# Nanobody substitutions against a muconolactone isomerase domain protein

A helical glutamate stood out at the binding site of the target, a muconolactone isomerase domain-containing protein from Actinomycetota. The starting nanobody (VHH) engaged it through a salt bridge, a backbone hydrogen bond and side-chain packing. All structures and binding outcomes here were computed, not measured.

Target sequence: MLFFVRFDVTQPATVPNADLVETWKREAEAAIGAIEAGAVKHLWKVAGQRVVLAVVDLPTPEDLDRALGGLPIIREMGSGVRTEAVPIYEYTTFAEDLMGGVHGP

Starting binder: QVQLVESGGGLAKPGGSLRLSCVATGTDISDYNLGWYRQAPGKDRELVAEIVPGGIILYADSVKGRFTISRDDAKNAVYLQMSDLKSEDTAVYYCNIRRVLLSDGTLRRLDYWGQGTRVTVSS

Folding the sequences together gives this model.
């Protein structure tokens, strides 16, 4: 099951900038390792914003929650990270379903 | 000095089970990608299973539903539970840990391997 995930990072008022940077360095190390392993399909830094976009392939929504909870930035600065996730699938699969009849939205 | 020691290999019958263990010394595995690879005679080494920081797990298609990778950070160990074993699972199994480090604008890649543990599945 594919998920599109958006991470919005806000520096909490109680966290010095240096601590945010150190936590994000550990997050970046884990993320690069996950991309190279193929665990994360796509990962992008949004230019000019503290926003990261990802595509991940996980069996269940519970697996997504477990993966998110294990991330360094969530574990260390979870109050400063907003996560939005949506299940997605191949548009061609949707198009094929249309050829066989109308299914869902 | 980083060392990985695999154990738990041996002889099994088809349909049987084995549990492989890999204990790391000289580093803390909590920030590493943890993996099991295997190499059958005359073949290239292949990924069996990998767990990354955050808990995402990857399996080779040939072992999905039969093998389970897990970790125990307190014991500095990674495990492979192998069930419903088949003759094609016969190989030397290697523990691997890897990570990326950011240091002064340079990416460093750390990559460590165990000596391997032999698994034989014979009818």
């Amino acid at each position: 099951m594919l998920f599109f995930v958006r991470f919005d990072v806000t520096q909490p008022a109680t966290v010095p900038n240096a601590d945010l940077v150190e936590t994000w360095k550990r997050e970046a190390e884990a993320a690069i390792g996950a991309i190279e392993a193929g665990a994360v399909k796509h990962l992008w830094k949004v230019a000019g914003q503290r926003v990261v976009l990802a595509v991940v392939d996980l069996p269940t929504p519970e697996d997504l929650d477990r993966a998110l909870g294990g991330l360094p930035i969530i574990r260390e600065m979870g109050s400063g990270v907003r996560t939005e996730a949506v299940p997605i699938y191949e548009y061609t699969t949707f198009a094929e379903d249309l050829m066989g009849g109308v299914h869902g939205p | 000095q980083v060392q990985l020691v695999e154990s738990g290999g041996g002889l099994a019958k088809p349909g049987g089970s084995l549990r492989l263990s890999c204990v790391a010394t000289g580093t803390d595995i909590s920030d590493y990608n943890l993996g099991w690879y295997r190499q059958a005679p005359g073949k290239d080494r292949e990924l069996v299973a990998e767990i990354v920081p955050g808990g995402i797990i990857l399996y080779a298609d040939s072992v999905k539903g039969r093998f389970t990778i897990s970790r125990d950070d307190a014991k500095n160990a990674v495990y492979l539970q192998m069930s419903d074993l088949k003759s094609e699972d016969t190989a030397v199994y290697y523990c691997n840990i890897r990570r990326v480090l950011l240091s002064d604008g340079t990416l460093r890649r750390l990559d460590y391997w165990g000596q391997g543990t032999r698994v034989t599945v014979s009818s």

Residues were numbered sequentially along each chain, not by an antibody scheme. The binder's CDR3 met target Glu29, Ile32 and Glu36, while CDR1 hydrogen-bonded to target Gly33. CDR2 covered an alanine-rich patch that included target Leu58. Each design was built from and compared with the reference, the best design up to that point.

## Design 1

Within the binder, valine in place of Ile56, lysine in place of Arg99, alanine in place of Val100 and isoleucine in place of Leu102 decreased predicted affinity. Lys99 lacked arginine's salt bridge to target Glu29, and the shorter Val56 left target Ala39 and Leu58, resting against Arg66 and Ala67. Either loss could have outweighed the packing gained elsewhere. The start remained the reference.

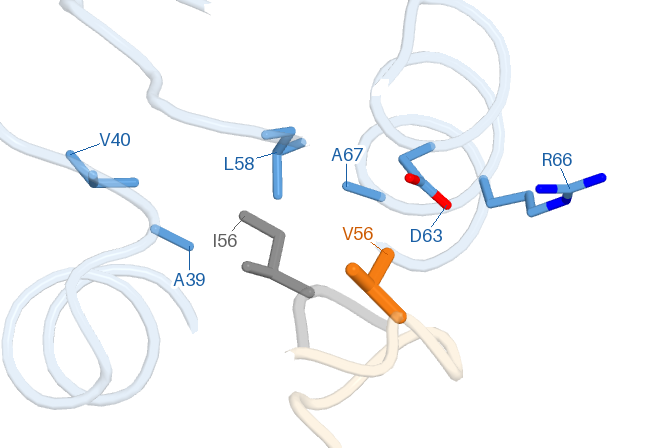
Valine (new, orange) in place of Ile56 (old, gray), with target Ala39, Leu58, Arg66 and Ala67 in blue. Throughout, dashed lines are the polar contacts of just the one model drawn; the description keeps to bonds found in a majority of the models.

## Design 2

Tyrosine in place of Leu101 and aspartate in place of Leu102 were flagged for a large predicted affinity loss. Leu102 had lain against target Glu29, where a negative charge would probably be unwelcome. No reliable bound structure emerged to check this, and the pair was dropped.

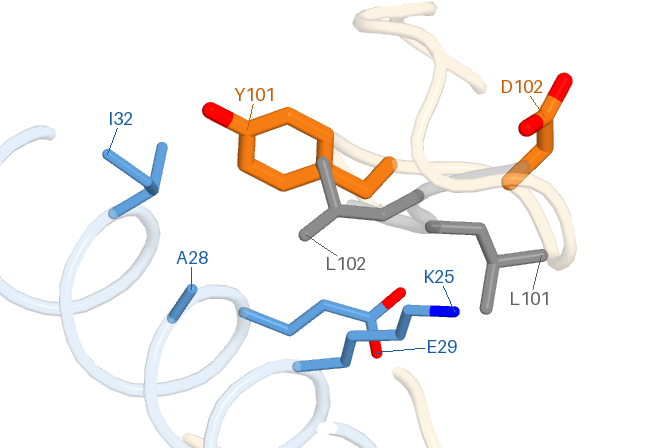
Aspartate in place of Leu102 and tyrosine in place of Leu101, with target Lys25, Glu29 and Ile32.

## Design 3

For binding to the target, asparagine in place of Ser30 and isoleucine in place of Leu107 were predicted to be beneficial. Leu107 had only grazed target Ile32, and neither new residue made a lasting contact, so the contacts did not explain the gain. This design became the reference.

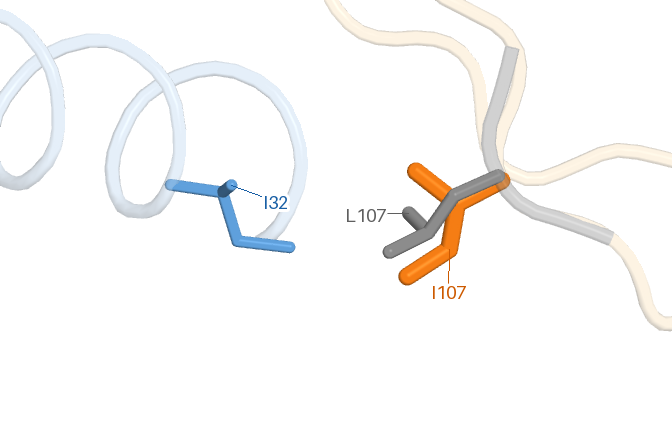
Isoleucine in place of Leu107, with target Ile32.

## Design 4

If the binder carried tyrosine in place of both Glu50 and Val100, binding was expected to go down sharply. Val100 had nestled against target Glu29 and Ile32, while Glu50 had brushed target Ala37. The aromatic rings may have been too bulky beside this helix, although the variant could not be placed with confidence. Neither was kept.

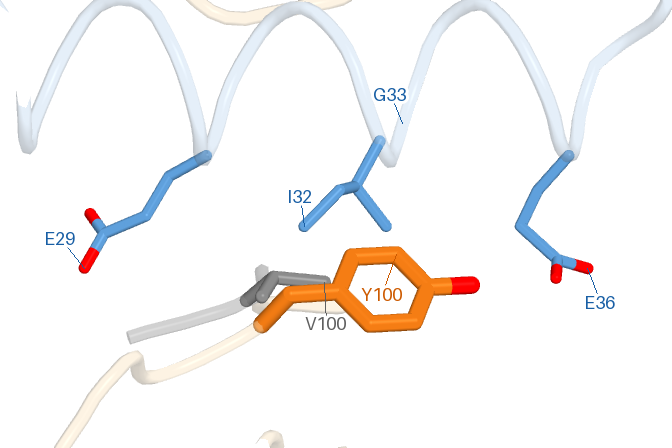
Tyrosine in place of Val100, with target Glu29, Ile32, Gly33 and Glu36.

## Design 5

With alanine in place of Gly54, valine in place of Leu101, isoleucine in place of Leu102 and proline in place of Arg109, modelled affinity hardly moved. Pro109 gave up the salt bridge to target Glu36. New packing may have compensated: Ala54 settled against target Ala67 and Gly70, and Ile102 reached target Ala28 while keeping its backbone hydrogen bond to Glu29. The reference was unchanged.

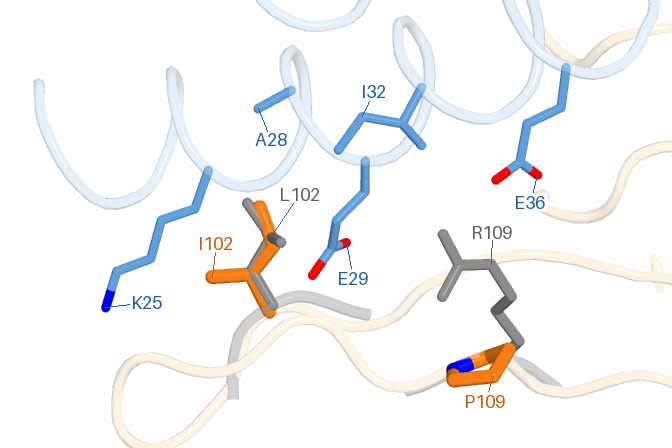
Isoleucine in place of Leu102 and proline in place of Arg109, with target Ala28, Glu29 and Glu36.

## Design 6

Swapped into the reference, isoleucine in place of Gly55 and tyrosine in place of Leu58 impaired predicted binding. Ile55 reached target Arg66, but Tyr58 found no stable partner where leucine had covered target Ala37 and Ala39. Binder Val52 also lost target Ala39. Uncovering this nonpolar patch probably cost more than the new contact supplied, and the design was set aside.

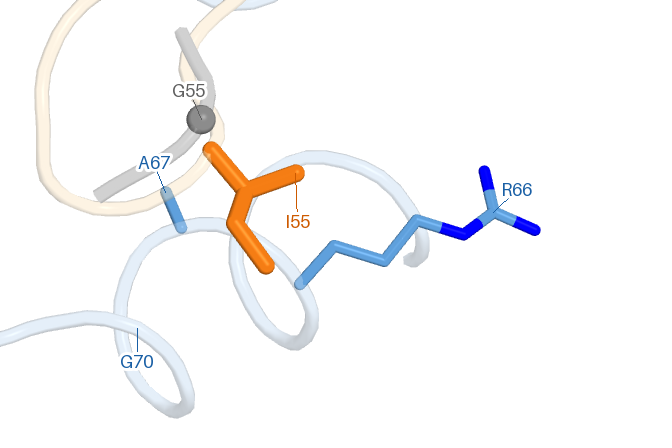
Isoleucine in place of Gly55, with target Arg66, Ala67 and Gly70.

## Design 7

Within the binder, glutamate in place of Gly54, alanine in place of Val100, phenylalanine in place of Leu101 and glutamine in place of Leu102 greatly decreased predicted affinity. No dependable complex was obtained. Gly54 had sat close to target Ala67, Gly70 and Leu71, plausibly a poor setting for a charge, and CDR3 may have lost nonpolar packing around target Glu29 and Ile32. None was carried forward.

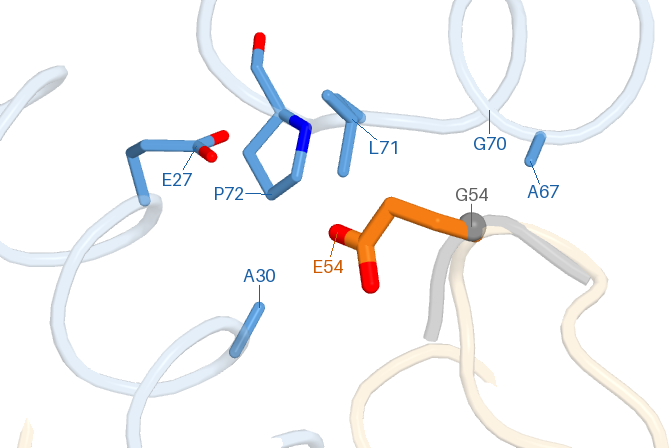
Glutamate in place of Gly54, overlaid on the reference pose, with target Ala67, Gly70 and Leu71.

## Design 8

Arginine in place of Thr106 and serine in place of Asp111 were flagged as making little difference to predicted affinity. Neither CDR3 position held a target contact before or after, consistent with their tolerating a change of charge. The reference stood.

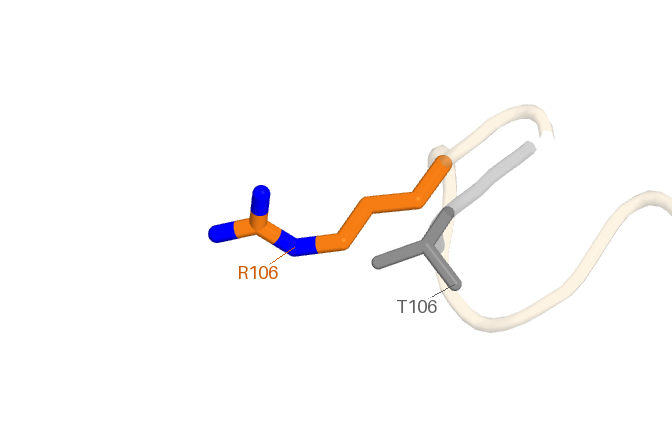
Arginine in place of Thr106, with no target residue near enough to draw.

## Design 9

For binding to the target, arginine in place of both Val52 and Leu101 was predicted to be severely detrimental. Val52 had fitted against target Ala34 and Ala39, whose methyl groups offered little to a long, charged side chain. That mismatch was a plausible cause, but the binding mode was uncertain and Arg101 could have contributed. Both were discarded.

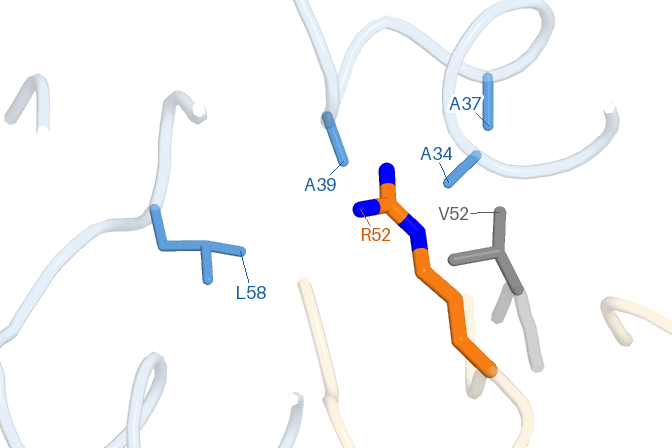
Arginine in place of Val52, with target Ala34, Ala37, Ala39 and Leu58.

## Design 10

If the binder carried isoleucine in place of both Asn33 and Val52, binding was expected to fall steeply. Ile33 touched target Gly33, but its side chain could not reproduce asparagine's hydrogen bond. Ile52 traded target Ala39 for Ala37, while binder Pro53, Ile56 and Leu58 lost target Ala30, Ala39 and Ala37, respectively. The added bulk may have pushed CDR2 off the alanine patch. The reference was retained.

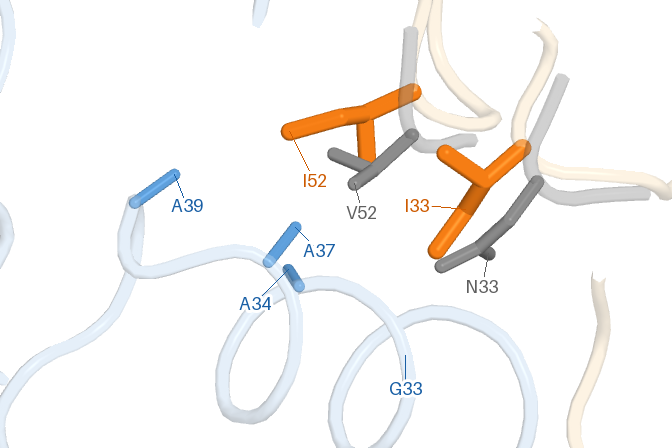
Isoleucine in place of both Val52 and Asn33, with target Gly33, Ala34, Ala37 and Ala39.

## Design 11

With arginine in place of Leu101 and aspartate in place of Leu102, modelled affinity moved far downward. Yet Asp102 gained a salt bridge to target Lys25 and kept the backbone hydrogen bond to Glu29, which Arg101 skimmed as leucine had. The contacts alone did not explain the loss; placing a carboxylate beside target Glu29 may have cost more than the bridge returned. The pair was rejected.

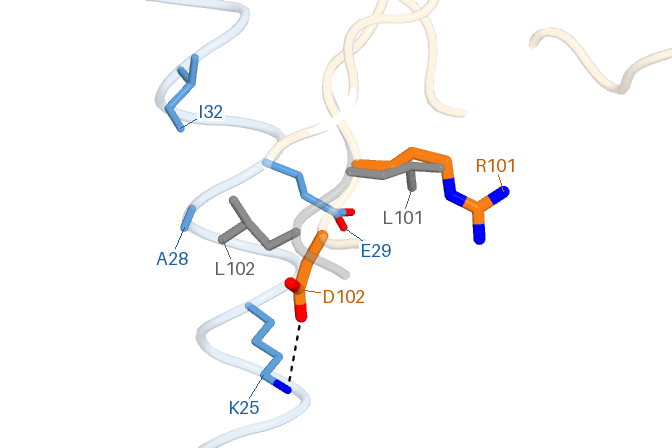
Aspartate in place of Leu102 and arginine in place of Leu101, with target Lys25, Ala28 and Glu29.

## Design 12

Swapped into the reference, glycine in place of Asn33 and methionine in place of Leu101 left predicted binding about the same. The hydrogen bond to target Gly33 disappeared, but binder Pro53 now leaned on that residue and Val52 reached target Ala37. The bond therefore seemed dispensable here, making crowding a likelier explanation for Design 10. Neither substitution was adopted.

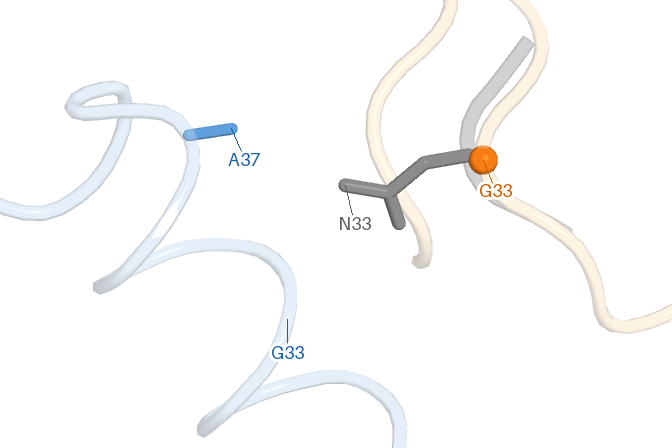
Glycine in place of binder Asn33, with target Gly33 and Ala37.

## Design 13

Within the binder, leucine in place of Ile56 and glutamine in place of Leu102 decreased predicted affinity by a wide margin. Ile56 had fitted among target Ala39, Leu58 and Ala67, and Leu102 against target Glu29. Altered branching at the first site or added polarity at the second could have been responsible, but no trustworthy pose emerged. The reference stayed.

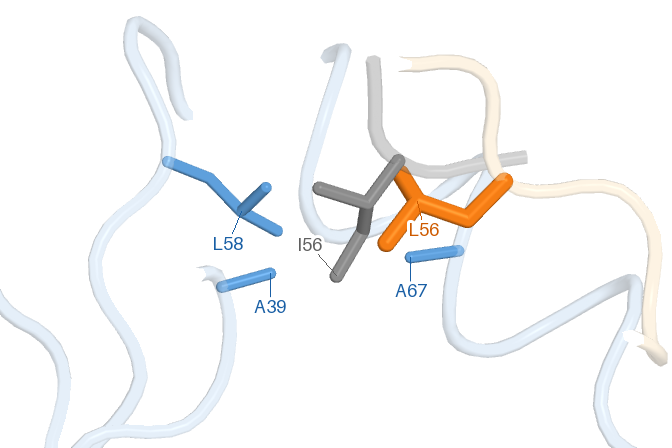
Leucine in place of Ile56, with target Ala39, Leu58 and Ala67.

## Design 14

Serine in place of Gly54 and tyrosine in place of Arg99 were flagged for a large computed affinity loss. The complex could not be modelled reliably, but uncharged tyrosine could not have replaced the salt bridge to target Glu29. As in Design 1, this suggested a role for Arg99 without isolating it. The design was dropped.

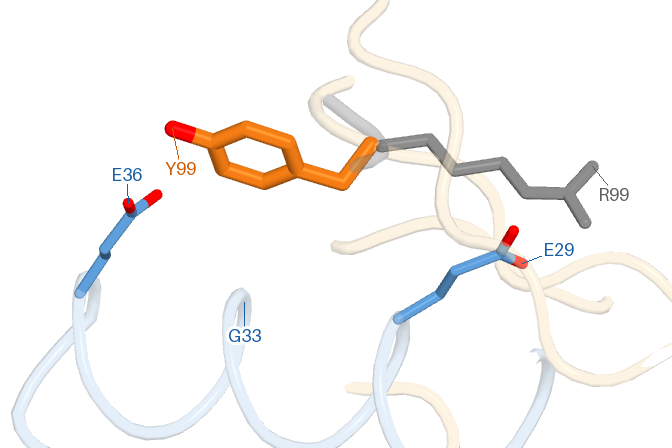
Tyrosine in place of Arg99, overlaid on the reference pose, with target Glu29, Gly33 and Glu36.

## Design 15

For binding to the target, glycine in place of Pro53, isoleucine in place of Gly55, tyrosine in place of Leu58 and serine in place of Asp104 were predicted to be beneficial. Binder Tyr58 lay against target Ala39 and Pro59 and hydrogen-bonded to the backbone of target Asp57. Ile55 met target Arg66. Binder Val52 and Ile56 both left target Ala39, the former gaining Ala37 and the latter Pro59 and Asp63.

Ile55 and Tyr58 had fared worse in Design 6, so the difference lay with Gly53, Ser104 or both, though neither held a target contact. Removing the rigid proline sacrificed packing against target Ala30 but may have let CDR2 seat the tyrosine. This design became the reference.

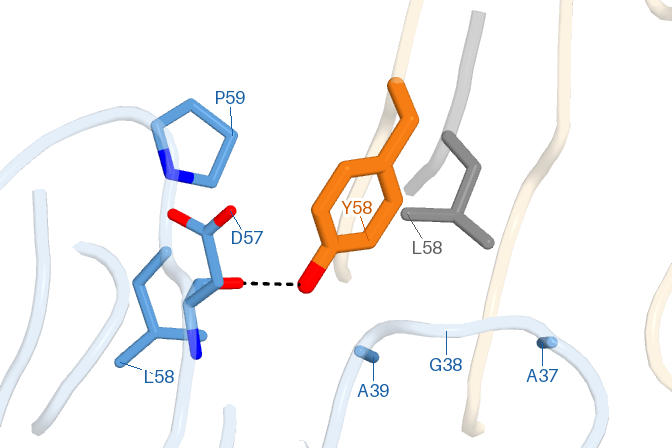
Tyrosine in place of binder Leu58, with target Ala37, Ala39, Asp57 and Pro59.

## Design 16

If the binder carried leucine in place of Tyr58 and serine in place of Asp111, binding was expected to go down. The leucine touched only target Ala37, forfeiting the ring's packing and the hydrogen bond to target Asp57. Binder Ile56 also lost target Pro59, Asp63 and Arg66. Since Ser111 made no lasting contact and had been tolerated in Design 8, removing tyrosine was the likelier cause. The reference was kept.

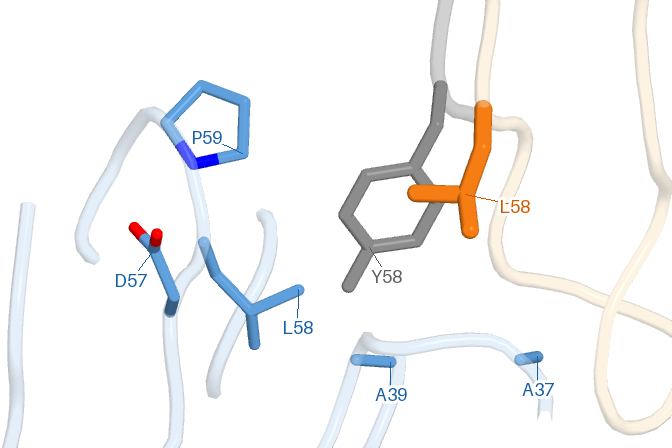
Leucine in place of Tyr58, with target Ala37, Ala39, Asp57 and Pro59.

## Design 17

With lysine in place of Ile57 and glycine in place of Asp111, the binder's modelled affinity moved upward. Position 57 still only grazed target Pro59 and position 111 stayed out of contact, so the contacts offered no explanation. A more positive binder may have suited this acidic site. Both substitutions were carried forward.

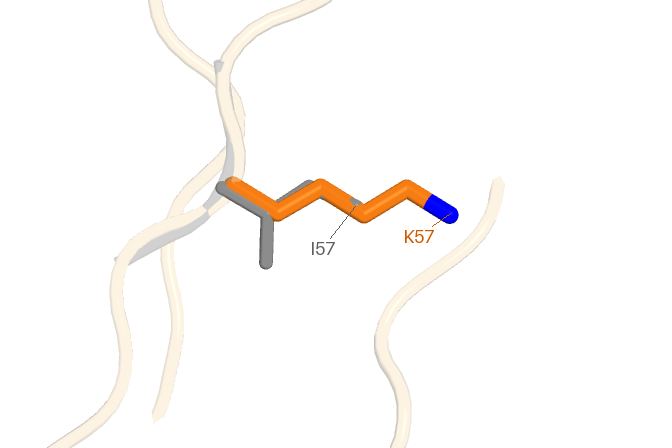
Lysine in place of Ile57, with no target residue near enough to draw.

## What the predictions favored

Design 17 was the best overall, with a confidently modelled interface and far better predicted binding than the start. It had acquired Asn30, Gly53, Ile55, Lys57, Tyr58, Ser104, Ile107 and Gly111.

Final binder: QVQLVESGGGLAKPGGSLRLSCVATGTDINDYNLGWYRQAPGKDRELVAEIVGGIIKYYADSVKGRFTISRDDAKNAVYLQMSDLKSEDTAVYYCNIRRVLLSSGTIRRLGYWGQGTRVTVSS

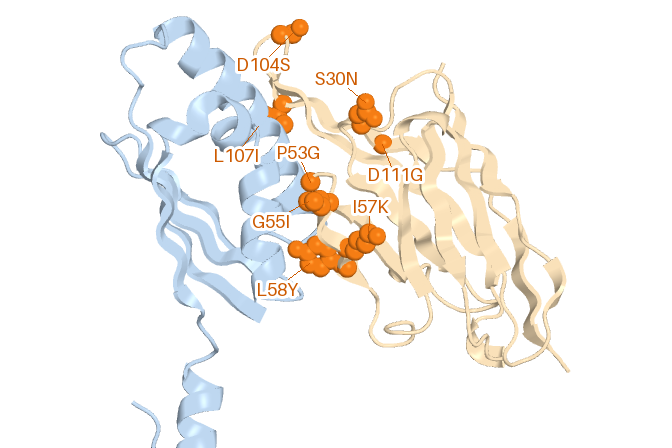
The final complex, with the target pale blue, the binder pale orange and side chains differing from the start as orange spheres.

Because substitutions always came in groups, preferences at single positions remained inferences. Along the target's Glu29 helix, the predictions favored arginine at binder position 99 for the salt bridge, compact valine at 100, and leucine or isoleucine at 102. Binder Arg109 paired with target Glu36 and Asn33 with the backbone of target Gly33, but each could be lost in a design that gained packing elsewhere.

In CDR2, the predictions favored valine at 52 against the target's alanines, and isoleucines at 55 and 56 around target Arg66 and Ala67. Tyrosine at 58, reaching the target's Asp57 strand, was favored only in designs that also carried Gly53 and Ser104.

The substitutions to avoid, judging by the designs predicted to bind worst, were larger side chains at binder positions 33, 52 and 100, polar or acidic residues at 54 and 102, and replacement of Ile56 or Arg99.